# A nanobody on the helical face of SdhE: a walk through its interface

## How the starting design sits

The target was SdhE from Legionellales, a small protein that helps attach the cofactor FAD to succinate dehydrogenase. The binder was a nanobody, a single antibody domain that reaches its target mainly through three loops, CDR1, CDR2 and CDR3. Residues are numbered sequentially along each chain, not by an antibody scheme.

Target sequence: MSESESFGLQQVRWMARRGMLELDLLFNRFVDAHFLSLSIEEQVCLVDLLQEQDTTLYDWFFSTQQPEREDFVSLVSKIKHVQSV

Starting binder sequence: QVQLVESGGGSVQAGGSLRLSCAASGSTLSDYRIGWFRQAPGKEREGVAALITSVGLAYYADSVKGRFTVSLDNAKNTVYLQMNSLKPEDTALYYCAAARRGRTDILKPSGMDYWGQGTQVTVSA

In silico complex, binder last:
């Protein structure tokens, strides 16, 4: 696999740690199970998504708010589908 | 706007090494996604390596994986491409390019917003 696989996964795991338990569990499970299988474009999108604030992410994953970026909409949907909650 | 200037190109024999530099002015490179691209005569420009500077995440084309390394020096506002184990097929004009946050197609030329002028790399057998 690419060099980004080994270096990038550690950085993304760090970014996936959240102050809210629901988000922390959601992102850590997703990253551990799926990050390396994502396309490069999806990985870059996830890096952007993980830079959002916890309250915004909570609304996207556990409330009715949707992101304006369409790639965020797709990625949020993918993460929710994989977690089946 | 950011201006990009490549340097470090030259001629080298197969198996050799070169380090390319991409110096930026007008903006901090840490605000951008940086890609290295190359174009051989008669071929389309192709992505070689990319770096998400804010988090240090790097991507490489399969043809250069394990041989090329991209890195950032924030103090010098410069991105480097270390090219090892060079092959004749690496001969090309190499470009540095930058994309604003939000671009996810960072190994595609269409995903880049700003371009340097290029630096020639020639690898002889």
């Amino acid at each position: 696999m690419s060099e980004s696989e080994s270096f990038g996964l550690q950085q993304v795991r760090w970014m996936a740690r959240r102050g809210m338990l629901e988000l922390d569990l959601l992102f850590n499970r997703f990253v551990d199970a799926h990050f390396l299988s994502l396309s490069i474009e999806e990985q870059v999108c996830l890096v952007d998504l993980l830079q959002e604030q916890d309250t915004t992410l909570y609304d996207w994953f556990f409330s009715t708010q949707q992101p304006e970026r369409e790639d965020f909409v797709s990625l949020v949907s993918k993460i929710k589908h994989v977690q089946s909650v | 706007q950011v201006q990009l200037v490549e340097s470090g190109g030259g001629s080298v024999q197969a198996g050799g090494s070169l380090r390319l530099s991409c110096a930026a002015s007008g903006s901090t490179l840490s605000d951008y996604r940086i890609g290295w691209f190359r174009q051989a005569p008669g071929k389309e420009r192709e992505g070689v390596a990319a770096l998400i500077t804010s988090v240090g995440l790097a991507y490489y084309a399969d043809s250069v994986k394990g041989r090329f390394t991209v890195s950032l020096d924030n103090a010098k506002n410069t991105v480097y491409l270390q090219m090892n184990s060079l092959k004749p097929e690496d001969t090309a004009l190499y470009y540095c390019a930058a994309a604003r946050r939000g671009r996810t197609d960072i190994l595609k030329p269409s995903g880049m917003d700003y371009w340097g002028q290029g630096t020639q790399v020639t690898v002889s057998a």

The starting design lay across a mostly helical surface of the target. In CDR2, Ile52, Val55, Leu57 and Tyr59 packed against target residues including Gly8, Gln11, Met15, Ile40, Val44 and Val47. Tyr59 also hydrogen-bonded to target Gln43, and the backbone of Ala58 to target Ser4. Charge dominated elsewhere: Arg33 in CDR1 and Arg101 in CDR3 both formed salt bridges with target Asp48, while Lys108 in CDR3 paired with target Glu41. Between them, Thr104, Asp105 and Ile106 of CDR3 packed along the same helix.

All structures and effects described here were computed by a structure prediction model, not measured, and real binding may differ.

Each variant below was compared with the baseline, meaning the best design up to that point.

## Tyr59 in CDR2 and the middle of CDR3

The first variant placed leucine in place of Tyr59. The tyrosine had packed on target Ile40, Gln43 and Val44 and hydrogen-bonded to Gln43. With leucine, the modelled interface deteriorated severely, and the baseline kept its tyrosine. The model no longer settled on a trustworthy placement for the binder, so new contacts cannot be read. A likely reason is that leucine, though greasy, has neither an aromatic ring nor a polar group to bond with Gln43.

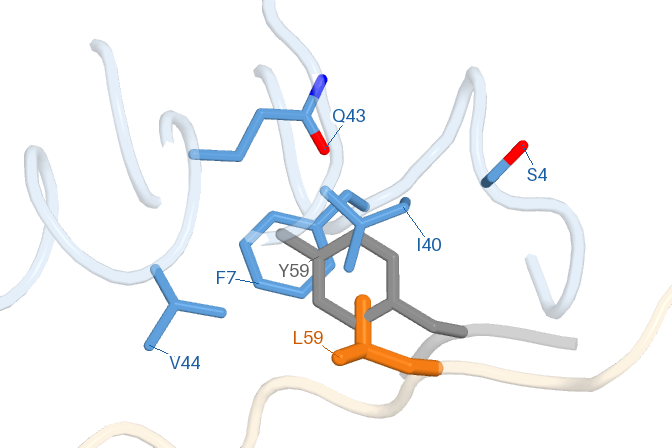
Close-up of leucine in place of Tyr59, with the old side chain in gray, the new one in orange and target residues including Ile40, Gln43 and Val44 in blue. Here and below, any dashes link polar atoms that lie close in one sampled model; the description keeps to bonds found in a majority of the models.

The next variant carried two mutations in CDR3: serine in place of Gly102 and serine in place of Thr104. Gly102 had made only marginal contact with target Asp48 and Arg69, whereas Thr104 had packed on Glu41, Val44 and Cys45. Together they were predicted to impair binding badly, so neither was carried forward. Again the binder's placement became uncertain. Serine is smaller than threonine and may have filled the space at 104 less well, but it also added a side chain at 102, and the two effects cannot be separated.

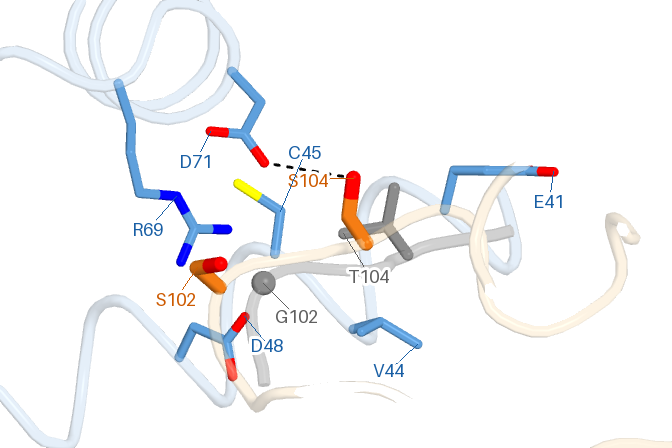
Close-up of serine in place of Thr104 and of Gly102, with target residues including Glu41, Val44, Cys45 and Asp48.

## Leu57 and Arg101: a greasy contact and a charged one

Phenylalanine in place of Leu57 came next. The leucine, in CDR2, had packed on target Gly8. The variant ranked lower than the baseline, which therefore retained leucine. Yet phenylalanine touched more of the target, reaching Gln11, Val12 and Val47 as well as Gly8. The contacts do not explain the result; the larger ring may simply have fitted less comfortably.

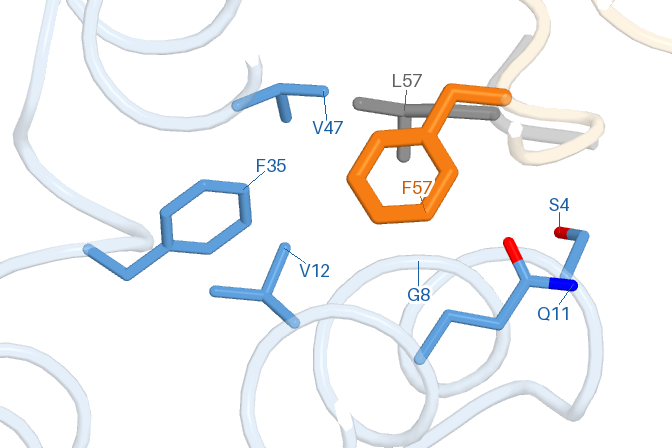
Close-up of phenylalanine in place of Leu57, with target residues including Gly8, Gln11, Val12 and Val47.

Attention then moved to CDR3, with aspartate in place of Arg101. The arginine had formed a salt bridge with target Asp48 and a hydrogen bond to that residue's backbone, despite lying near the like-charged Arg69. Predicted affinity was lower for the variant, and Arg101 stayed in the baseline. The aspartate held no lasting contact with the target. Reversing the charge beside an acidic residue probably turned attraction into repulsion.

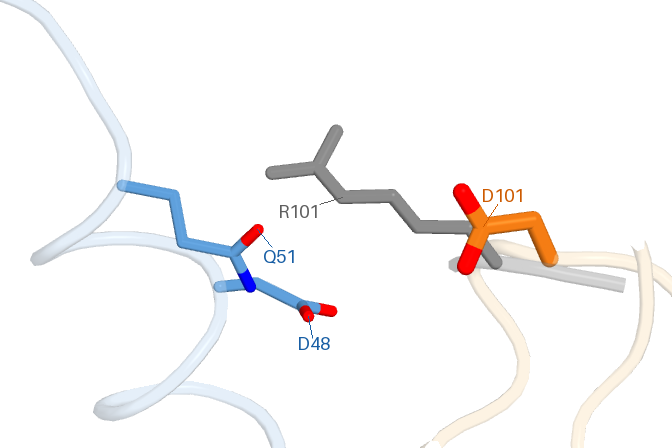
Close-up of aspartate in place of Arg101, with target residues Asp48 and Gln51.

## CDR1 and the acidic residues of the target

Another variant joined two loops: glutamine in place of Arg33 in CDR1, and valine in place of Tyr59 in CDR2. Arg33 had supplied a salt bridge to target Asp48; Tyr59 had its packing on Ile40, Gln43 and Val44 and its hydrogen bond to Gln43. The pair ranked far lower, leaving the baseline unchanged, and no dependable arrangement of the two proteins emerged. Glutamine carries no charge to pair with Asp48, and valine lacks an aromatic ring, so either loss could have contributed.

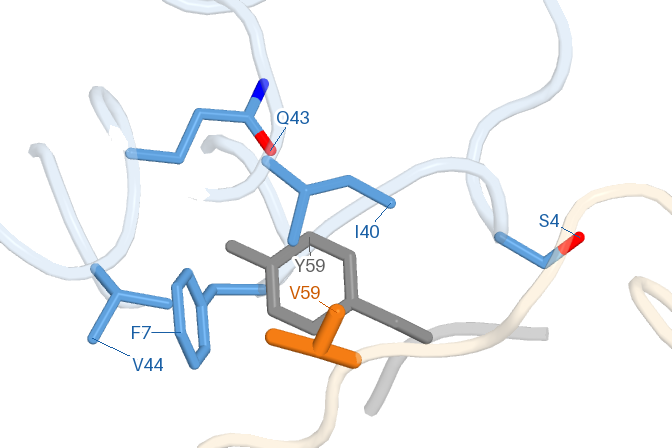
Close-up of valine in place of Tyr59, with target residues including Ile40, Gln43 and Val44.

Three mutations followed together: tryptophan in place of Arg33, arginine in place of Gly102 and proline in place of Asp105. Before the change, Arg33 had paired with target Asp48, Gly102 had grazed Asp48 and Arg69, and Asp105 had packed on Glu41. The modelled interface deteriorated drastically, and all three original residues remained. With the pose unreliable, no replacement contact can be described. Losing the positive charge at 33 is one plausible cause, but the trio does not reveal which mutation mattered.

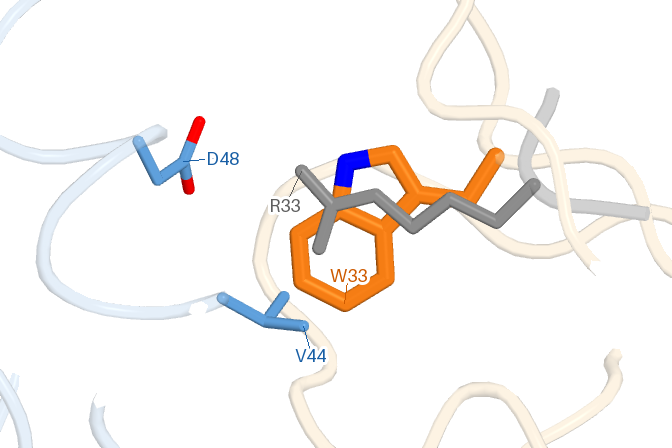
Close-up of tryptophan in place of Arg33, with target residues Val44 and Asp48.

Position 105 was then changed alone, with glutamate in place of Asp105, which had packed on target Glu41. This mutation was predicted to improve binding and became part of the baseline. Glutamate still packed on Glu41, although the two negative charges now lay close together. That closeness should not help by itself, so the contacts leave the gain unexplained; the slightly longer side chain may have packed better.

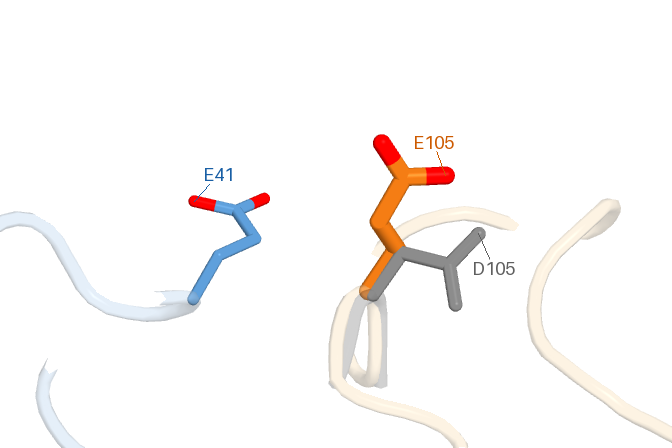
Close-up of glutamate in place of Asp105, with target residue Glu41.

## Where CDR2 and CDR3 meet the same helix

On this new baseline, one variant combined leucine in place of Tyr59 with isoleucine in place of Thr104. Both original residues had packed on target Val44; Tyr59 also touched Ile40 and Gln43, and Thr104 also touched Glu41 and Cys45. Predicted affinity was much lower, and both originals were retained. The model gave no firm placement. Losing the aromatic ring and polar group at 59 probably hurt, as the same mutation had done alone on the earlier baseline, while the share due to isoleucine remains unknown.

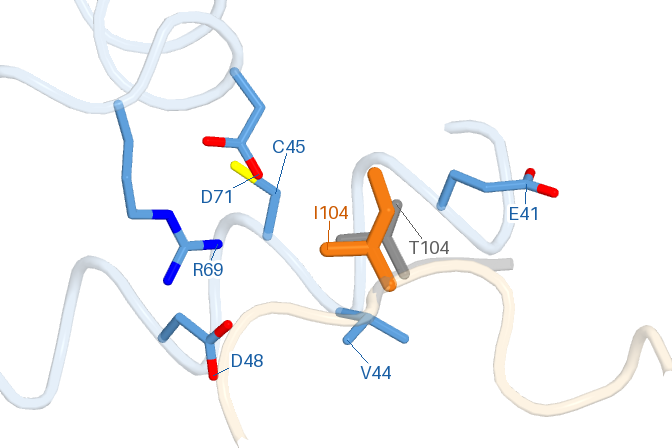
Close-up of isoleucine in place of Thr104, with target residues including Glu41, Val44, Cys45 and Asp71.

The same two positions changed again, now to tryptophan in place of Tyr59 and asparagine in place of Thr104. The contacts at stake were those just described, including the hydrogen bond from Tyr59 to target Gln43. This variant ranked higher, and both mutations joined the baseline. Trp59 kept all the contacts of the tyrosine, and Asn104 kept those of the threonine while adding a hydrogen bond to target Asp71. Nearby, Ile52 gained packing on Val47, Leu57 gained packing on Gln11, and the backbone of Val55 bonded to Gln11, though Val55 no longer packed on Val47. The polar side chain of asparagine and the broad aromatic surface of tryptophan both suit these surroundings, but the gain belongs to the pair.

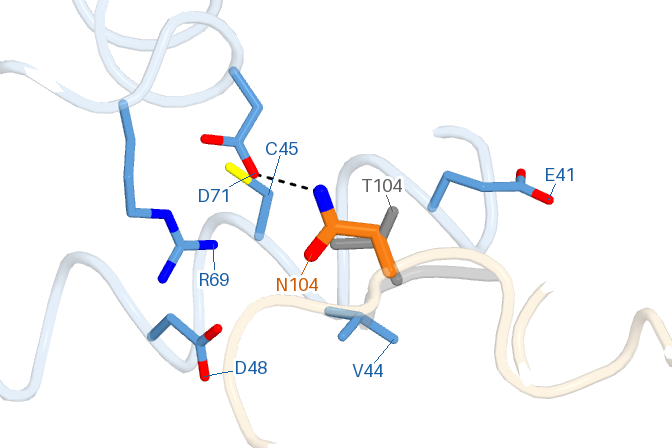
Close-up of asparagine in place of Thr104, with target residues including Glu41, Val44, Cys45 and Asp71.

Next came histidine in place of Arg100, a CDR3 residue with no lasting contact with the target. Predicted affinity was essentially unchanged, and the baseline kept arginine. Histidine made no steady contact either, which fits the neutral result. Elsewhere, Ser54 gained a hydrogen bond to target Gln51 and Arg101 lost some packing on Asp48.

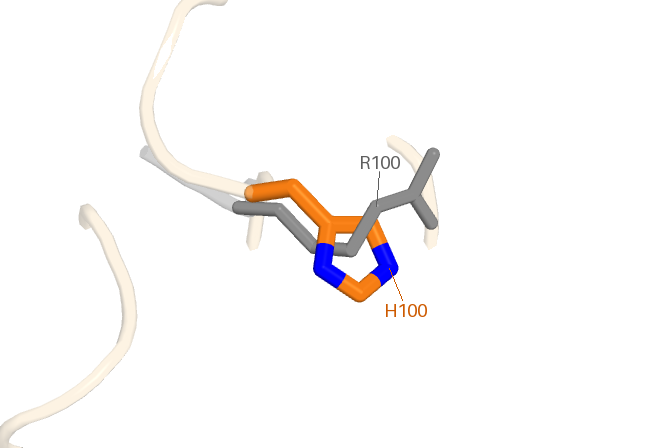
Close-up of histidine in place of Arg100, with no target residue near enough to be drawn.

## Across all three loops

One variant changed each loop once: tyrosine in place of Arg33, tyrosine in place of Leu57 and aspartate in place of Gly102. Arg33 had paired with target Asp48, Leu57 had packed on Gly8, Gln11 and Val47, and Gly102 had lain at the edge of Asp48, Arg69 and Asp71. The combination was predicted to impair binding heavily and was not kept. The predicted pose could not be relied on. Removing a positive charge and adding a negative one near acidic Asp48 is a reasonable suspect, though tyrosine at 57 may also have contributed.

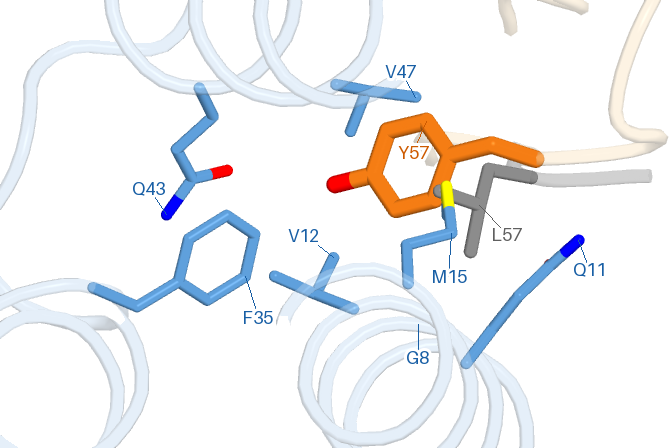
Close-up of tyrosine in place of Leu57, with target residues including Gly8, Gln11 and Val47.

Histidine in place of Asn104 tested one position alone. The asparagine had packed on target Glu41, Val44 and Cys45 and hydrogen-bonded to Asp71. The modelled interface deteriorated greatly, so Asn104 remained in the baseline. No credible pose survived from which to read contacts. Histidine is also polar, so its bulkier ring is the likelier problem.

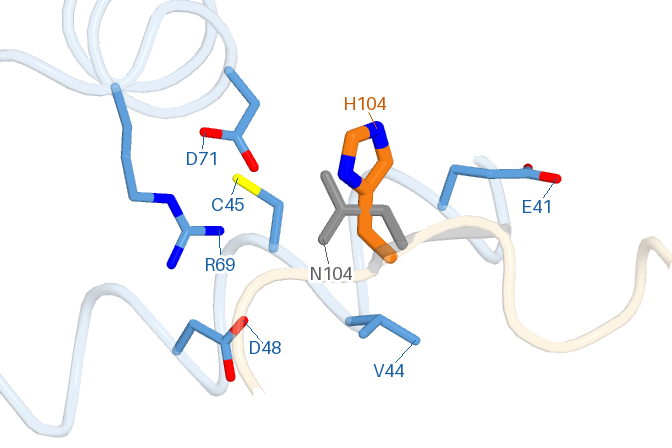
Close-up of histidine in place of Asn104, with target residues including Glu41, Val44, Cys45 and Asp71.

A further variant brought in three larger side chains: phenylalanine in place of Ile52, tryptophan in place of Val55 and methionine in place of Asn104. Ile52 had packed on target Val44 and Val47; Val55 had packed on Met15 and bonded through its backbone to Gln11; Asn104 had its packing and its bond to Asp71. The variant ranked far below the baseline, which stayed as it was. The binder's position was again uncertain. Added bulk in CDR2 may have crowded the surface, and methionine cannot replace the hydrogen bond of asparagine, but the contributions are inseparable.

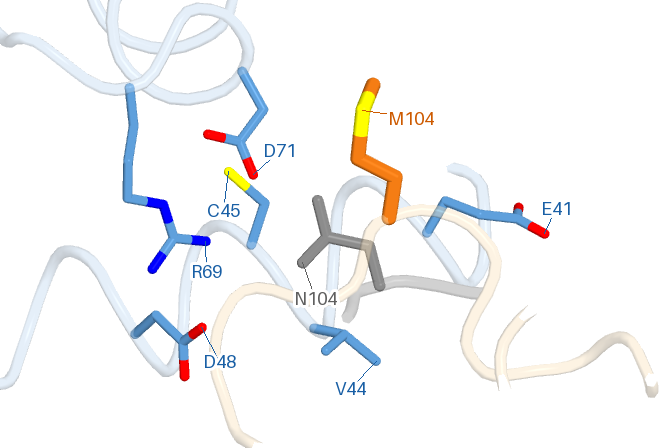
Close-up of methionine in place of Asn104, laid onto the earlier design's pose, with target residues including Glu41, Val44, Cys45 and Asp71.

## CDR2, CDR3 and positions away from the contact

Leucine in place of Ile52 was then paired with tyrosine in place of Trp59. Ile52 had packed on target Val44 and Val47, and Trp59 on Ile40, Gln43 and Val44, with a hydrogen bond to Gln43. Predicted affinity was lower, and the baseline retained isoleucine and tryptophan. Leu52 reproduced the old packing, while Tyr59 kept its hydrogen bond but lost Val44. Lys108 also lost its salt bridge with Glu41, and Leu57 its packing on Gln11, despite new packing by Val55 on Val47 and Ile106 on Ile40. The smaller aromatic surface of tyrosine may explain part of the decline.

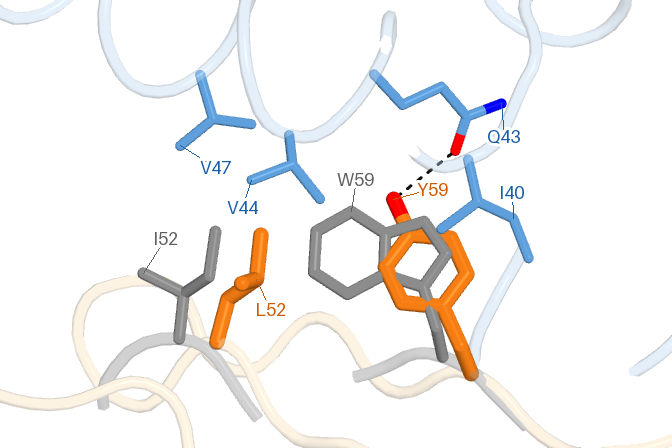
Close-up of tyrosine in place of Trp59 and leucine in place of Ile52, with target residues Ile40, Gln43, Val44 and Val47.

Three CDR3 mutations came together next: aspartate in place of Asn104, methionine in place of Glu105 and serine in place of Lys108. Asn104 had bonded to target Asp71 and packed on Glu41, Val44 and Cys45; Glu105 had packed on Glu41; Lys108 had formed a salt bridge with Glu41. The set was predicted to impair binding strongly, and none was adopted. The model lost confidence in how the partners met. A new negative charge near Asp71 and Glu41, together with the loss of the lysine's positive charge, probably weakened the electrostatic match.

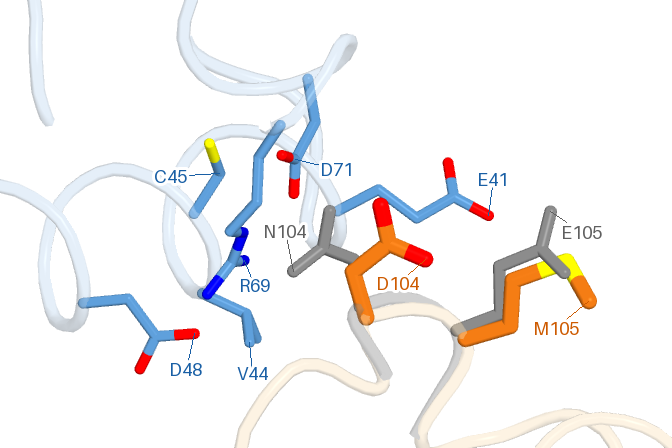
Close-up of aspartate in place of Asn104 and methionine in place of Glu105, with target residues including Glu41, Val44 and Asp71.

Another trio lay away from the direct contacts: alanine in place of Leu29 in CDR1, serine in place of Ala58 in CDR2 and glycine in place of Ala99 in CDR3. None of the original side chains held a steady contact in the baseline. The modelled interface improved, and all three mutations were carried forward. The new residues did not touch the target steadily either. Ser54 gained a hydrogen bond to target Gln51 while Ile52 lost its packing on Val44. That hydrogen bond had also appeared with histidine at 100, without a better ranking, so the contacts do not account for the gain.

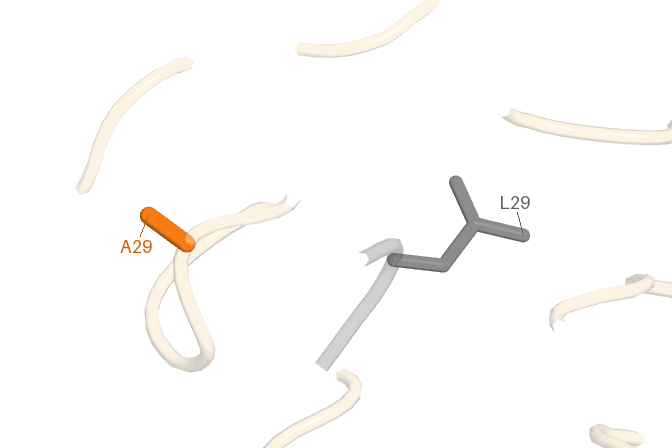
Close-up of alanine in place of Leu29, with the old binder laid onto the new pose and no target residue near enough to be drawn.

## The best design and what this target wants

That design was the overall best, and its predicted affinity was far higher than that of the start. It combined alanine at 29, serine at 58, tryptophan at 59, glycine at 99, asparagine at 104 and glutamate at 105.

Final binder sequence: QVQLVESGGGSVQAGGSLRLSCAASGSTASDYRIGWFRQAPGKEREGVAALITSVGLSWYADSVKGRFTVSLDNAKNTVYLQMNSLKPEDTALYYCAAGRRGRNEILKPSGMDYWGQGTQVTVSA

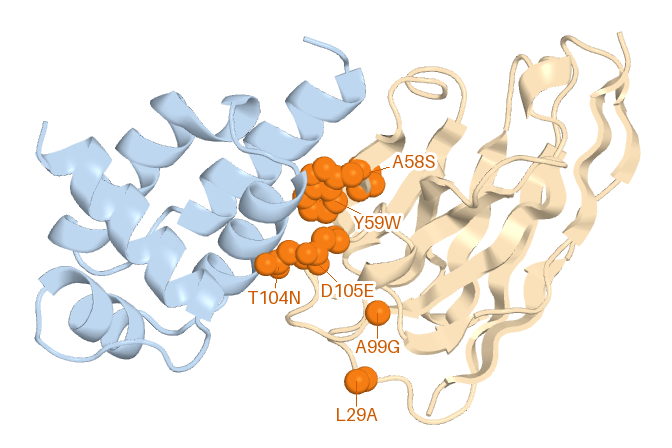
The whole final complex, with the target in pale blue, the binder in pale orange and the side chains that differ from the start as orange spheres.

The predictions favor a binder that matches both the greasy and the acidic parts of this helical surface. Position 59 wants an aromatic side chain that can also hydrogen-bond to target Gln43. Tryptophan appeared in the better designs, though always alongside another change; leucine alone was strongly unfavorable. Position 57 favors leucine over phenylalanine, and Ile52 and Val55 complete the packing, with larger replacements there seen only in unfavorable combinations.

Near target Asp48, a positive charge is favored. The evidence is clearest for Arg101, where aspartate alone ranked lower; Arg33 forms a similar salt bridge, but its replacements were never tried alone. Lys108 offers a matching charge to target Glu41, again without an isolated test. Gly102 is best left small, a cautious lesson because every replacement came with others.

Position 104 is demanding. Asparagine combines packing with a hydrogen bond to target Asp71, while histidine alone was strongly unfavorable, and serine, isoleucine, methionine and aspartate appeared only in poorly ranked combinations. At 105, glutamate is favored over aspartate, even though its charge resembles that of nearby Glu41. The main things to avoid are losing the aromatic at 59, reversing the charge at 101 and putting a bulky ring at 104. Positions without direct contact still deserve attention, since changes at 29, 58 and 99 together improved the prediction for reasons the contacts do not show.